Antibody variants against ribonuclease P protein component 2

The starting design is an antibody Fv that sits across a strand region and a neighbouring helix of ribonuclease P protein component 2 from Methanosarcinales. Every structure here is modelled, and every statement about binding is a prediction drawn from those models rather than a measurement.

Target sequence: MKILPPTLREKKRYLTVEIMKDGRINRDRFLRALQDSIKDLFGDVGLSETGLRLLHFDGTRAVVRCTPKMVWAVRAGIATITQIDGVKVSVRVIGIGGTVRSVMEKYVETGSENMSLQLLK

Starting design: VH: QVQLVQSGAEVKKPGASVKVSCKASGYDTEYKNFNWVRQAPRQGLEWMGMIFLSAPYTRYAQKFKDRVTMTRDTSTSTVYMELSSLRSEDTAVYYCARPRPGSSSPSDLDYWGQGTLVTVSS VL: DIVMTQTPLSLSVTPGQPASISCRSSESRHPRRLRRNLYWYLHKPGQPPQLLIYLASKRASGVPDRFSGSGSGTDFTLKISRVEAEDVGVYYCMQGLRAPYTFGGGTKVEIK

Co-folded model of the target and the binder:
Amino acid sequence: MKILPPTLREKKRYLTVEIMKDGRINRDRFLRALQDSIKDLFGDVGLSETGLRLLHFDGTRAVVRCTPKMVWAVRAGIATITQIDGVKVSVRVIGIGGTVRSVMEKYVETGSENMSLQLLK
Amino acid sequence: QVQLVQSGAEVKKPGASVKVSCKASGYDTEYKNFNWVRQAPRQGLEWMGMIFLSAPYTRYAQKFKDRVTMTRDTSTSTVYMELSSLRSEDTAVYYCARPRPGSSSPSDLDYWGQGTLVTVSS
Amino acid sequence: DIVMTQTPLSLSVTPGQPASISCRSSESRHPRRLRRNLYWYLHKPGQPPQLLIYLASKRASGVPDRFSGSGSGTDFTLKISRVEAEDVGVYYCMQGLRAPYTFGGGTKVEIK
């Protein structure tokens, strides 16, 4: 009996983002802002096609999941976010990987080489 | 601002297990990971591992990997460290520690619990 | 694992005089990342450790300006310009570049 090869399973991509801000934002506000940004750029169908899911949020780092084909769209959505509920933010992708474990290990637990927005002002 | 309150001191026999709790109060929406650090008598500080609250992710120092389990209860902002198969050399003060809310580094241990003395004796 | 080596092991200081503590890392391949993840702690008897310095040179909130950190590459220094009685305790450097996070062996500072 043959086991299905791994390539028949749906692949995912995990983007780690750094959030620089001068104020507080919470998980739901960040997720909504990202969803709205992607929807503004690519419509409801575009947002749905990303398969977007927020897996980690700690206020300065987030990990989002999407389909491999829609990584470019999620990156575009991230790039257009400049504020969340009046809080000025800078959001950028700092790493991409194939598993939550790998991106947490490589981009979240090791710290950032860049200073936070609060430290740079 | 953020206070970390740990469970009380414990006395254990060799071979038993201990479970220490650490509850955070204060600003909860931006909580970072929790770290566990211990200090045995006349020894230095020793990092044991960390647990993240948002993603179910733990990282243990290799020394403790087979004996330590870190768990979380996000609804109460509480983390737990359980150390099994206790030996006399596990006698130490155990601290939980975490980054300040604005830090972008999980290793920035600015807030510390008061410490929990665990004594392992026959 | 990254080894952090502190010198000296102890200091006995006349009040008001300066003190200097050195920390050397076995990690030589990532000097900028090491500096951004280099910390100093003070551990007084009966209290939890207190963060003094982060980013190798930045003072934590509430830390007096007589404490300063410096260094680059693998070598880092904590200086106390004028040691006071409240500064007694054991000082530790720590690297947070790569898990397991590791502390130096400690430097005990006492007043003569």
């Amino acid at each position: 009996m043959k086991i299905l090869p791994p390539t028949l399973r749906e692949k995912k991509r995990y983007l780690t983002v750094e959030i620089m801000k001068d104020g507080r934002i919470n998980r739901d506000r960040f997720l909504r802002a990202l969803q709205d940004s992607i929807k503004d750029l690519f419509g409801d169908v575009g947002l749905s096609e990303t398969g977007l899911r927020l897996l980690h949020f700690d206020g300065t780092r987030a990990v989002v999941r999407c389909t491999p084909k829609m990584v470019w769209a999620v990156r575009a959505g991230i790039a257009t976010i400049t504020q969340i509920d009046g809080v000025k933010v800078s959001v950028r992708v700092i790493g991409i990987g194939g598993t939550v474990r790998s991106v947490m290990e490589k981009y979240v637990e090791t710290g950032s080489e860049n200073m936070s927005l609060q430290l740079l002002k | 601002q953020v206070q970390l309150v740990q469970s009380g001191a414990e006395v254990k026999k060799p071979g038993a297990s201990v479970k220490v709790s650490c509850k955070a109060s204060g600003y909860d929406t931006e909580y970072k990971n929790f770290n566990w650090v211990r200090q045995a008598p006349r020894q230095g500080l020793e990092w044991m591992g960390m647990i993240f609250l948002s993603a179910p992710y733990t990282r243990y120092a290799q020394k403790f990997k087979d004996r330590v389990t870190m768990t979380r209860d996000t609804s109460t902002s509480t983390v737990y460290m359980e150390l099994s198969s206790l030996r006399s050399e596990d006698t130490a003060v155990y601290y939980c520690a975490r980054p300040r809310p604005g830090s972008s580094s999980p290793s920035d241990l600015d807030y510390w619990g008061q410490g929990t003395l665990v004594t392992v004796s026959s | 694992d990254i080894v952090m080596t502190q010198t000296p092991l102890s200091l006995s200081v006349t009040p008001g005089q300066p003190a200097s503590i050195s920390c050397r890392s076995s990690e030589s391949r990532h000097p900028r990342r090491l500096r951004r993840n280099l910390y100093w702690y003070l551990h007084k008897p009966g209290q939890p450790p207190q963060l003094l310095i982060y980013l190798a040179s930045k003072r934590a909130s509430g830390v007096p300006d007589r404490f300063s950190g410096s260094g680059s590459g693998t070598d880092f220094t904590l200086k106390i310009s004028r040691v006071e009685a409240e500064d007694v305790g054991v000082y530790y450097c720590m690297q947070g570049l790569r898990a397991p996070y590791t502390f130096g062996g400690g430097t005990k500072v006492e007043i003569k």

Antibody residues carry a VH or VL label and are numbered sequentially along each chain; unlabelled residues belong to the target. CDR-H2 lies over His56, Met104 and Val108, while several antibody residues converge on Glu109. At the edges, CDR-H1 meets Lys21 and Asp58, CDR-H3 meets Thr60 and Arg61, and CDR-L1 meets Glu113. Each mutant is built on and compared with the template, meaning the best design so far.

The first mutant has tyrosine in place of VH Phe52, whose ring rests on His56, Met104 and Val108. Predicted binding is reduced. The complex cannot be modelled reliably, but the only addition is a hydroxyl, which suggests that this largely nonpolar patch has little room for an extra polar group.

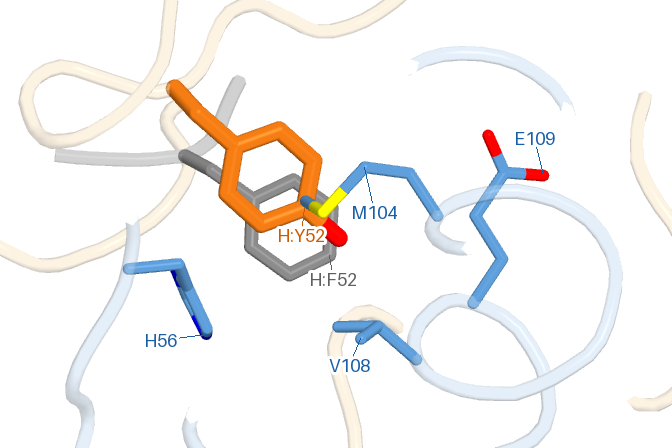
Tyrosine (orange) in place of VH Phe52 (gray), with target His56, Met104, Val108 and Glu109 in blue. Here and below, any dashes link polar atoms that lie close in one sampled model; the discussion ignores those that don't recur across predictions.

Arginine in place of VH Met50 alters a CDR-H2 residue that lies against Glu109. This is predicted to diminish binding sharply, and no dependable placement on the target emerges. Although arginine complements glutamate in charge, VH Arg59 already pairs with Glu109, so another long cation may bring crowding and repulsion.

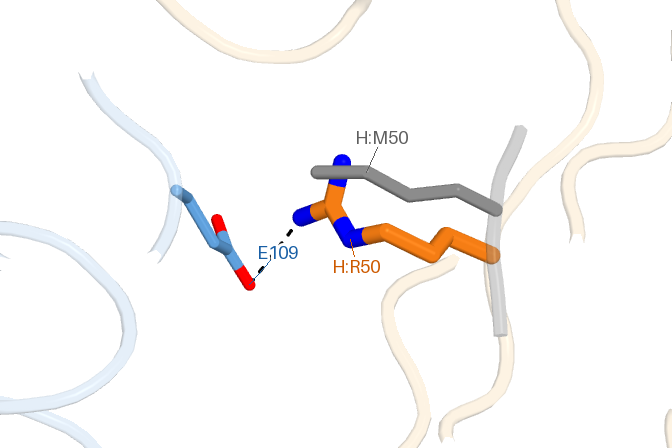
Arginine in place of VH Met50, beside target Glu109.

In CDR-H1, glutamine goes in place of VH Glu30, which forms a salt bridge with Lys21. Predicted binding is reduced. The glutamine finds no lasting partner, though VH Ser54 gains a hydrogen bond to His56. Since the old and new side chains are similar in size, the missing charge is the likely cause.

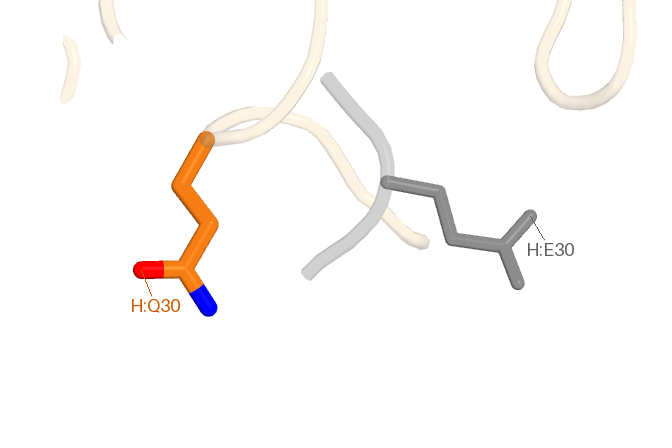
Glutamine in place of VH Glu30, with no target residue near enough to draw.

Another mutant combines isoleucine in place of VH Phe52 with lysine in place of VH Pro106. The phenylalanine covers His56, Met104 and Val108, and the proline, in CDR-H3, presses against Val108 and Glu109. Predicted binding is greatly reduced, and the model is too uncertain to show new contacts. Losing the flat ring or putting a charge beside Val108 could each be responsible.

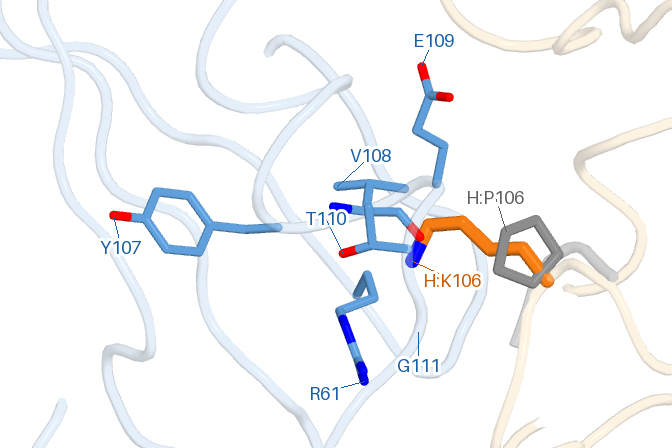
Lysine in place of VH Pro106, with target Arg61 and the stretch from Tyr107 to Gly111.

Phenylalanine in place of VH Pro106 changes only the residue lying against Val108 and Glu109. It is predicted to diminish binding severely. With no trustworthy structure to inspect, one inference is that hydrophobicity is insufficient here: the ring may be too large, or the loop may depend on proline's constrained backbone.

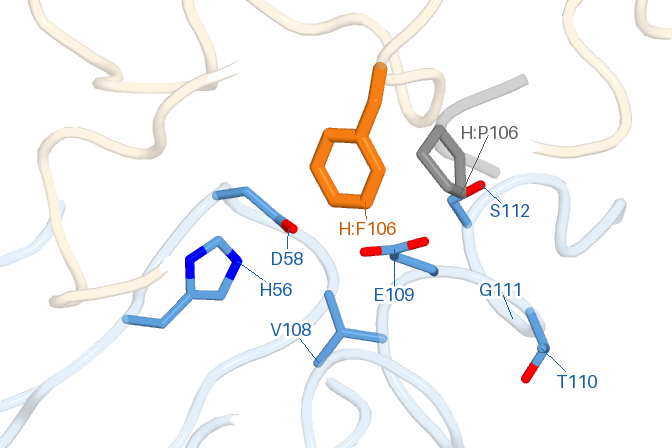
Phenylalanine in place of VH Pro106, with target His56, Asp58 and Val108 through Ser112.

Histidine in place of VH Arg59 comes together with glutamate in place of VL Arg33. The VH arginine forms salt bridges with Glu105 and Glu109; the VL arginine pairs with Glu113 and hydrogen-bonds to Thr110. The pair is predicted to diminish binding greatly, leaving the arrangement of the complex unresolved. Removing positive charge and adding negative charge probably suits this acidic surface poorly, though neither change is tested alone.

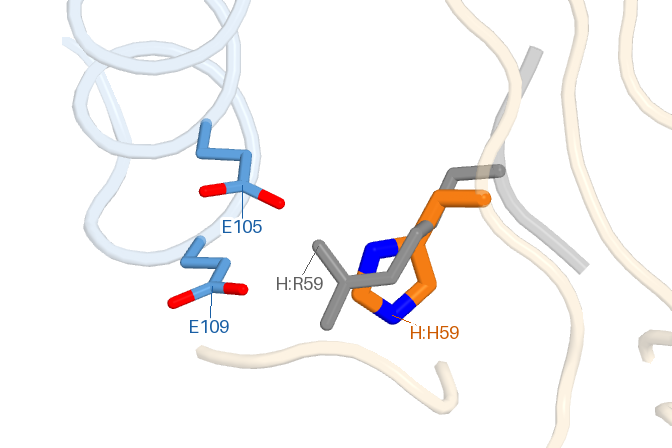
Histidine in place of VH Arg59, with target Glu105 and Glu109.

The next mutant has arginine in place of VH Tyr57 and tyrosine in place of VH Ser104. The original tyrosine lies along Arg101, Met104 and Glu109 and hydrogen-bonds to that glutamate, while the serine's backbone bonds to Arg61. Predicted binding is much reduced. No reliable contacts can be read, but the new arginine might repel Arg101, or the new tyrosine might crowd CDR-H3.

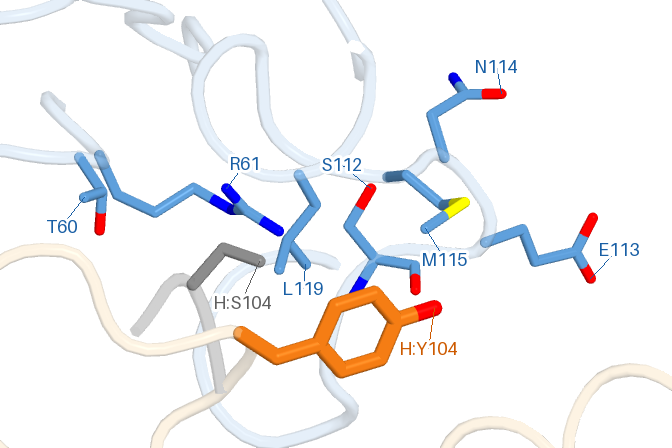
Tyrosine in place of VH Ser104, with target Thr60, Arg61, Ser112 through Met115, and Leu119.

Serine in place of VH Tyr31 shortens a side chain that only grazes Asp58. Predicted binding is essentially unchanged, and the template keeps its tyrosine. The serine just brushes Phe57 and Asp58, so neither residue seems to contribute much in this arrangement.

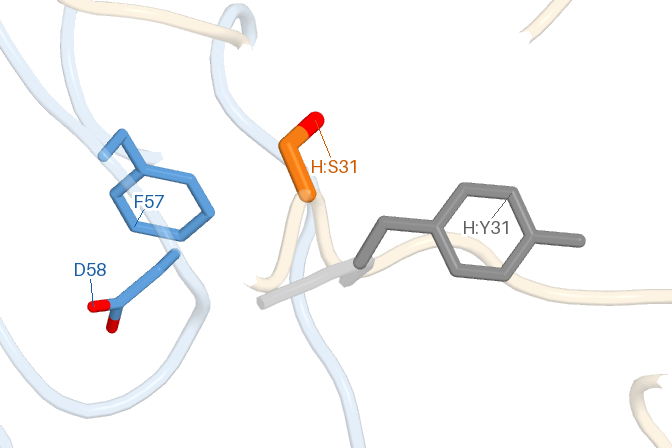
Serine in place of VH Tyr31, near target Phe57 and Asp58.

Glycine in place of VH Pro106 removes the ring that meets Val108 and Glu109. Predicted binding is strongly reduced, with no credible model of the complex. Because both smaller and larger replacements fare poorly, proline probably supplies a combination of compact packing and loop rigidity.

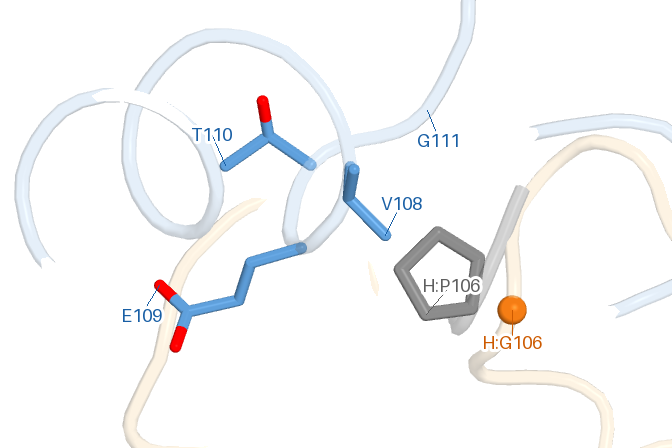
Glycine in place of VH Pro106, with target Val108, Glu109, Thr110 and Gly111.

In CDR-L3, tyrosine goes in place of VL Leu97, which makes glancing contact with Thr110. Predicted binding stays about the same, so the starting design remains the template. The tyrosine merely skims Thr110 and Gly111, apparently finding little use for its added bulk.

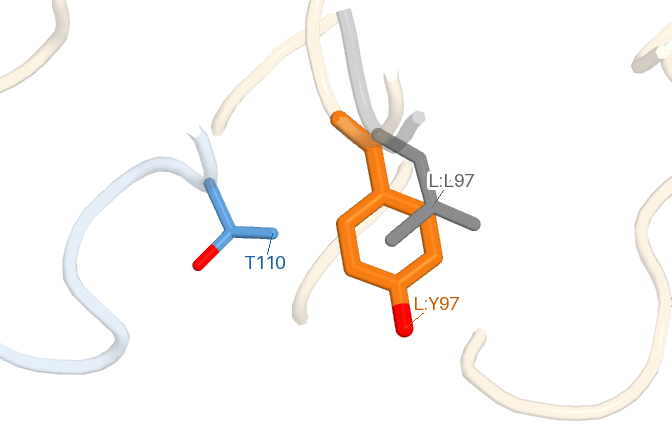
Tyrosine in place of VL Leu97, near target Thr110.

Glutamate in place of VH Ser54 changes a residue that touches His56 and hydrogen-bonds to the backbone of Phe57. This is predicted to boost binding, and the mutant becomes the template. The glutamate forms a salt bridge with Arg27 and leans on Leu55. As the antibody shifts, VH Pro56 reaches Val100 and VH Ser104 engages Thr60, while VH Ser103 loses its bond to Thr60 and VH Lys32 gives up some contact with Asp58. The likely benefit is an acid long enough to reach Arg27.

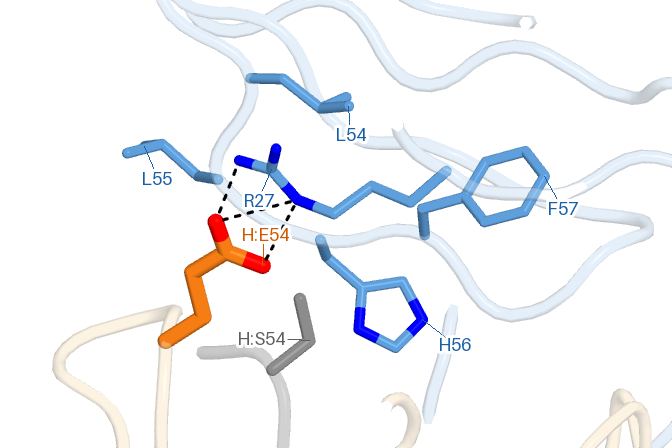
Glutamate in place of VH Ser54, with target Arg27 and Leu54 through Phe57.

On this template, tryptophan in place of VH Glu54 is paired with tyrosine in place of VH Ser103. The glutamate contacts Arg27 and Leu55, whereas the serine scarcely reaches Asp58. Predicted binding is reduced, and neither change is kept. In a shifted complex, the tryptophan lies against Arg27, and the tyrosine bonds to the backbone of Ile19 while nestling among Met20, Thr60, Met115 and Leu119. The lost salt bridge, along with VH Arg59 approaching the like-charged Arg101, may outweigh this added packing, but the effects of the two changes cannot be separated.

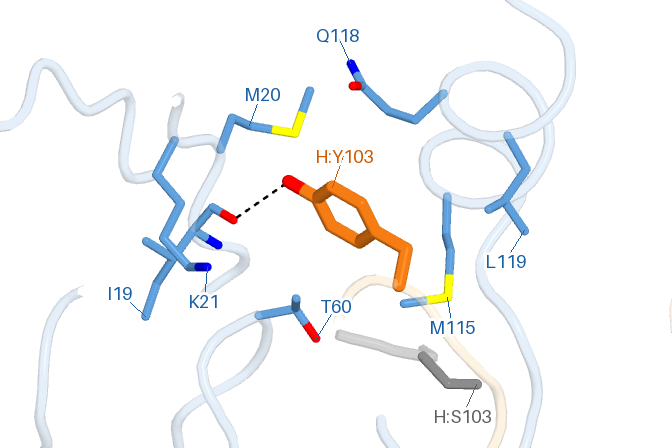
Tyrosine in place of VH Ser103, with target residues including Ile19, Met20, Thr60, Met115 and Leu119.

Isoleucine in place of VH Pro101 alters a CDR-H3 residue in faint contact with Arg24. Predicted binding is improved, and the change joins VH Glu54 in the template. The isoleucine has no persistent contact of its own. Elsewhere, VH Lys32 settles against His56 and Asp58, and VL Asn37 bonds to the backbone of Gly111. Contacts at the changed position do not explain the gain; an indirect effect through loop shape is plausible.

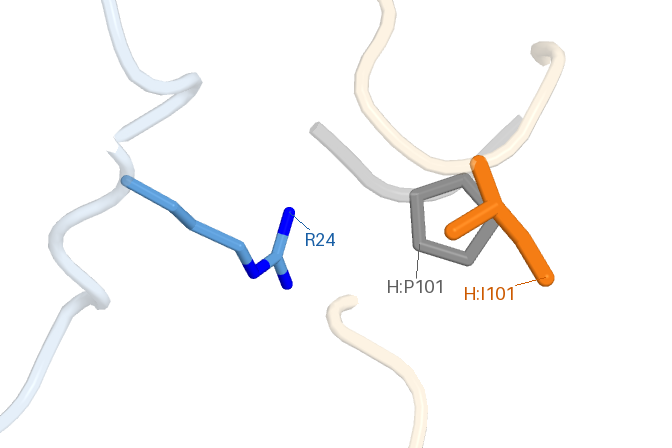
Isoleucine in place of VH Pro101, near target Arg24.

Glycine in place of VH Lys32 is combined with serine in place of VL Arg36. In the template, the lysine rests on His56 and Asp58, and the arginine only brushes Glu113. Together the changes are predicted to boost binding, and both are kept. The glycine barely reaches Phe57, while the serine fits against Glu113 and Asn114 and bonds to the latter's backbone. The antibody moves, bringing VH Tyr31 onto Arg27 and Phe57 and VH Pro106 onto Val108, while VH Ser104 leaves Asp58 and VH Tyr57 loses its packing against Glu109. Shorter side chains may let the loops seat more closely, although neither change can be credited alone.

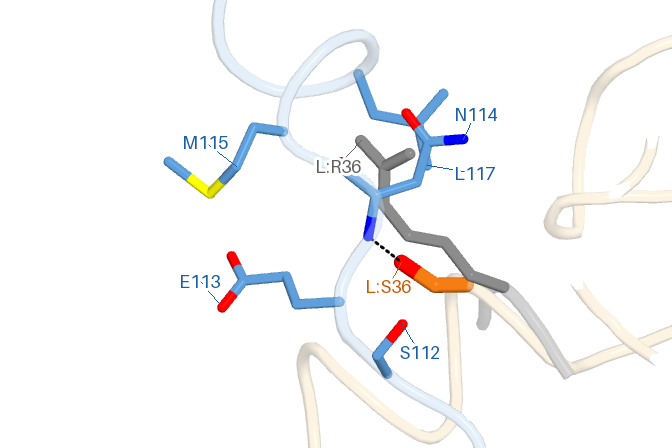
Serine in place of VL Arg36, with target Ser112 through Met115, and Leu117.

This mutant is the best design overall. It carries VH Gly32, VH Glu54, VH Ile101 and VL Ser36, and its predicted binding is greatly improved over the start, with a confidently modelled interface.

Final design: VH: QVQLVQSGAEVKKPGASVKVSCKASGYDTEYGNFNWVRQAPRQGLEWMGMIFLEAPYTRYAQKFKDRVTMTRDTSTSTVYMELSSLRSEDTAVYYCARPRIGSSSPSDLDYWGQGTLVTVSS VL: DIVMTQTPLSLSVTPGQPASISCRSSESRHPRRLRSNLYWYLHKPGQPPQLLIYLASKRASGVPDRFSGSGSGTDFTLKISRVEAEDVGVYYCMQGLRAPYTFGGGTKVEIK

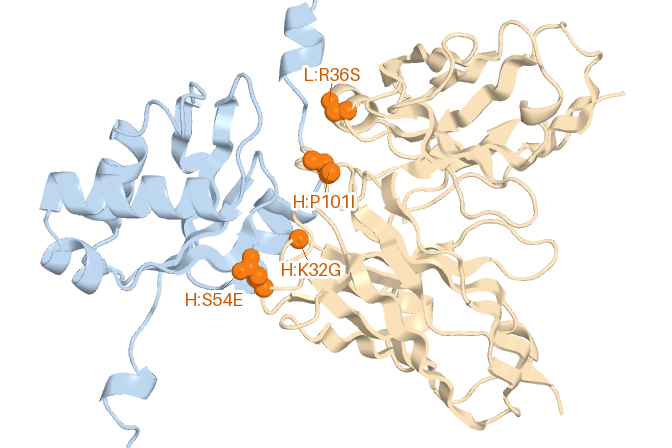
The whole final complex, with the target pale blue, the antibody pale orange and side chains that differ from the start as orange spheres.

Against this target, the predictions favor a closely fitted nonpolar core: phenylalanine at VH 52 over His56, Met104 and Val108, methionine at VH 50 against Glu109, and proline at VH 106 against Val108. Around it they favor complementary charge, with glutamate at VH 54 for Arg27 and arginines at VH 59 and VL 33 facing Glu105, Glu109 and Glu113. Those arginines and VH Tyr57 appear worth keeping, though they are tested only in paired changes. Glutamate is also preferred to glutamine at VH 30 in the starting design, even though its salt bridge is absent from the final model.

At the rim, the predictions favor isoleucine at VH 101 and, taken together, small residues at VH 32 and VL 36, with CDR-L1 following the target loop from Gly111 to Asn114. They argue against adding a hydroxyl or a charge to the core, replacing VH Pro106 with either bulk or flexibility, and trading salt bridges for larger aromatic contacts.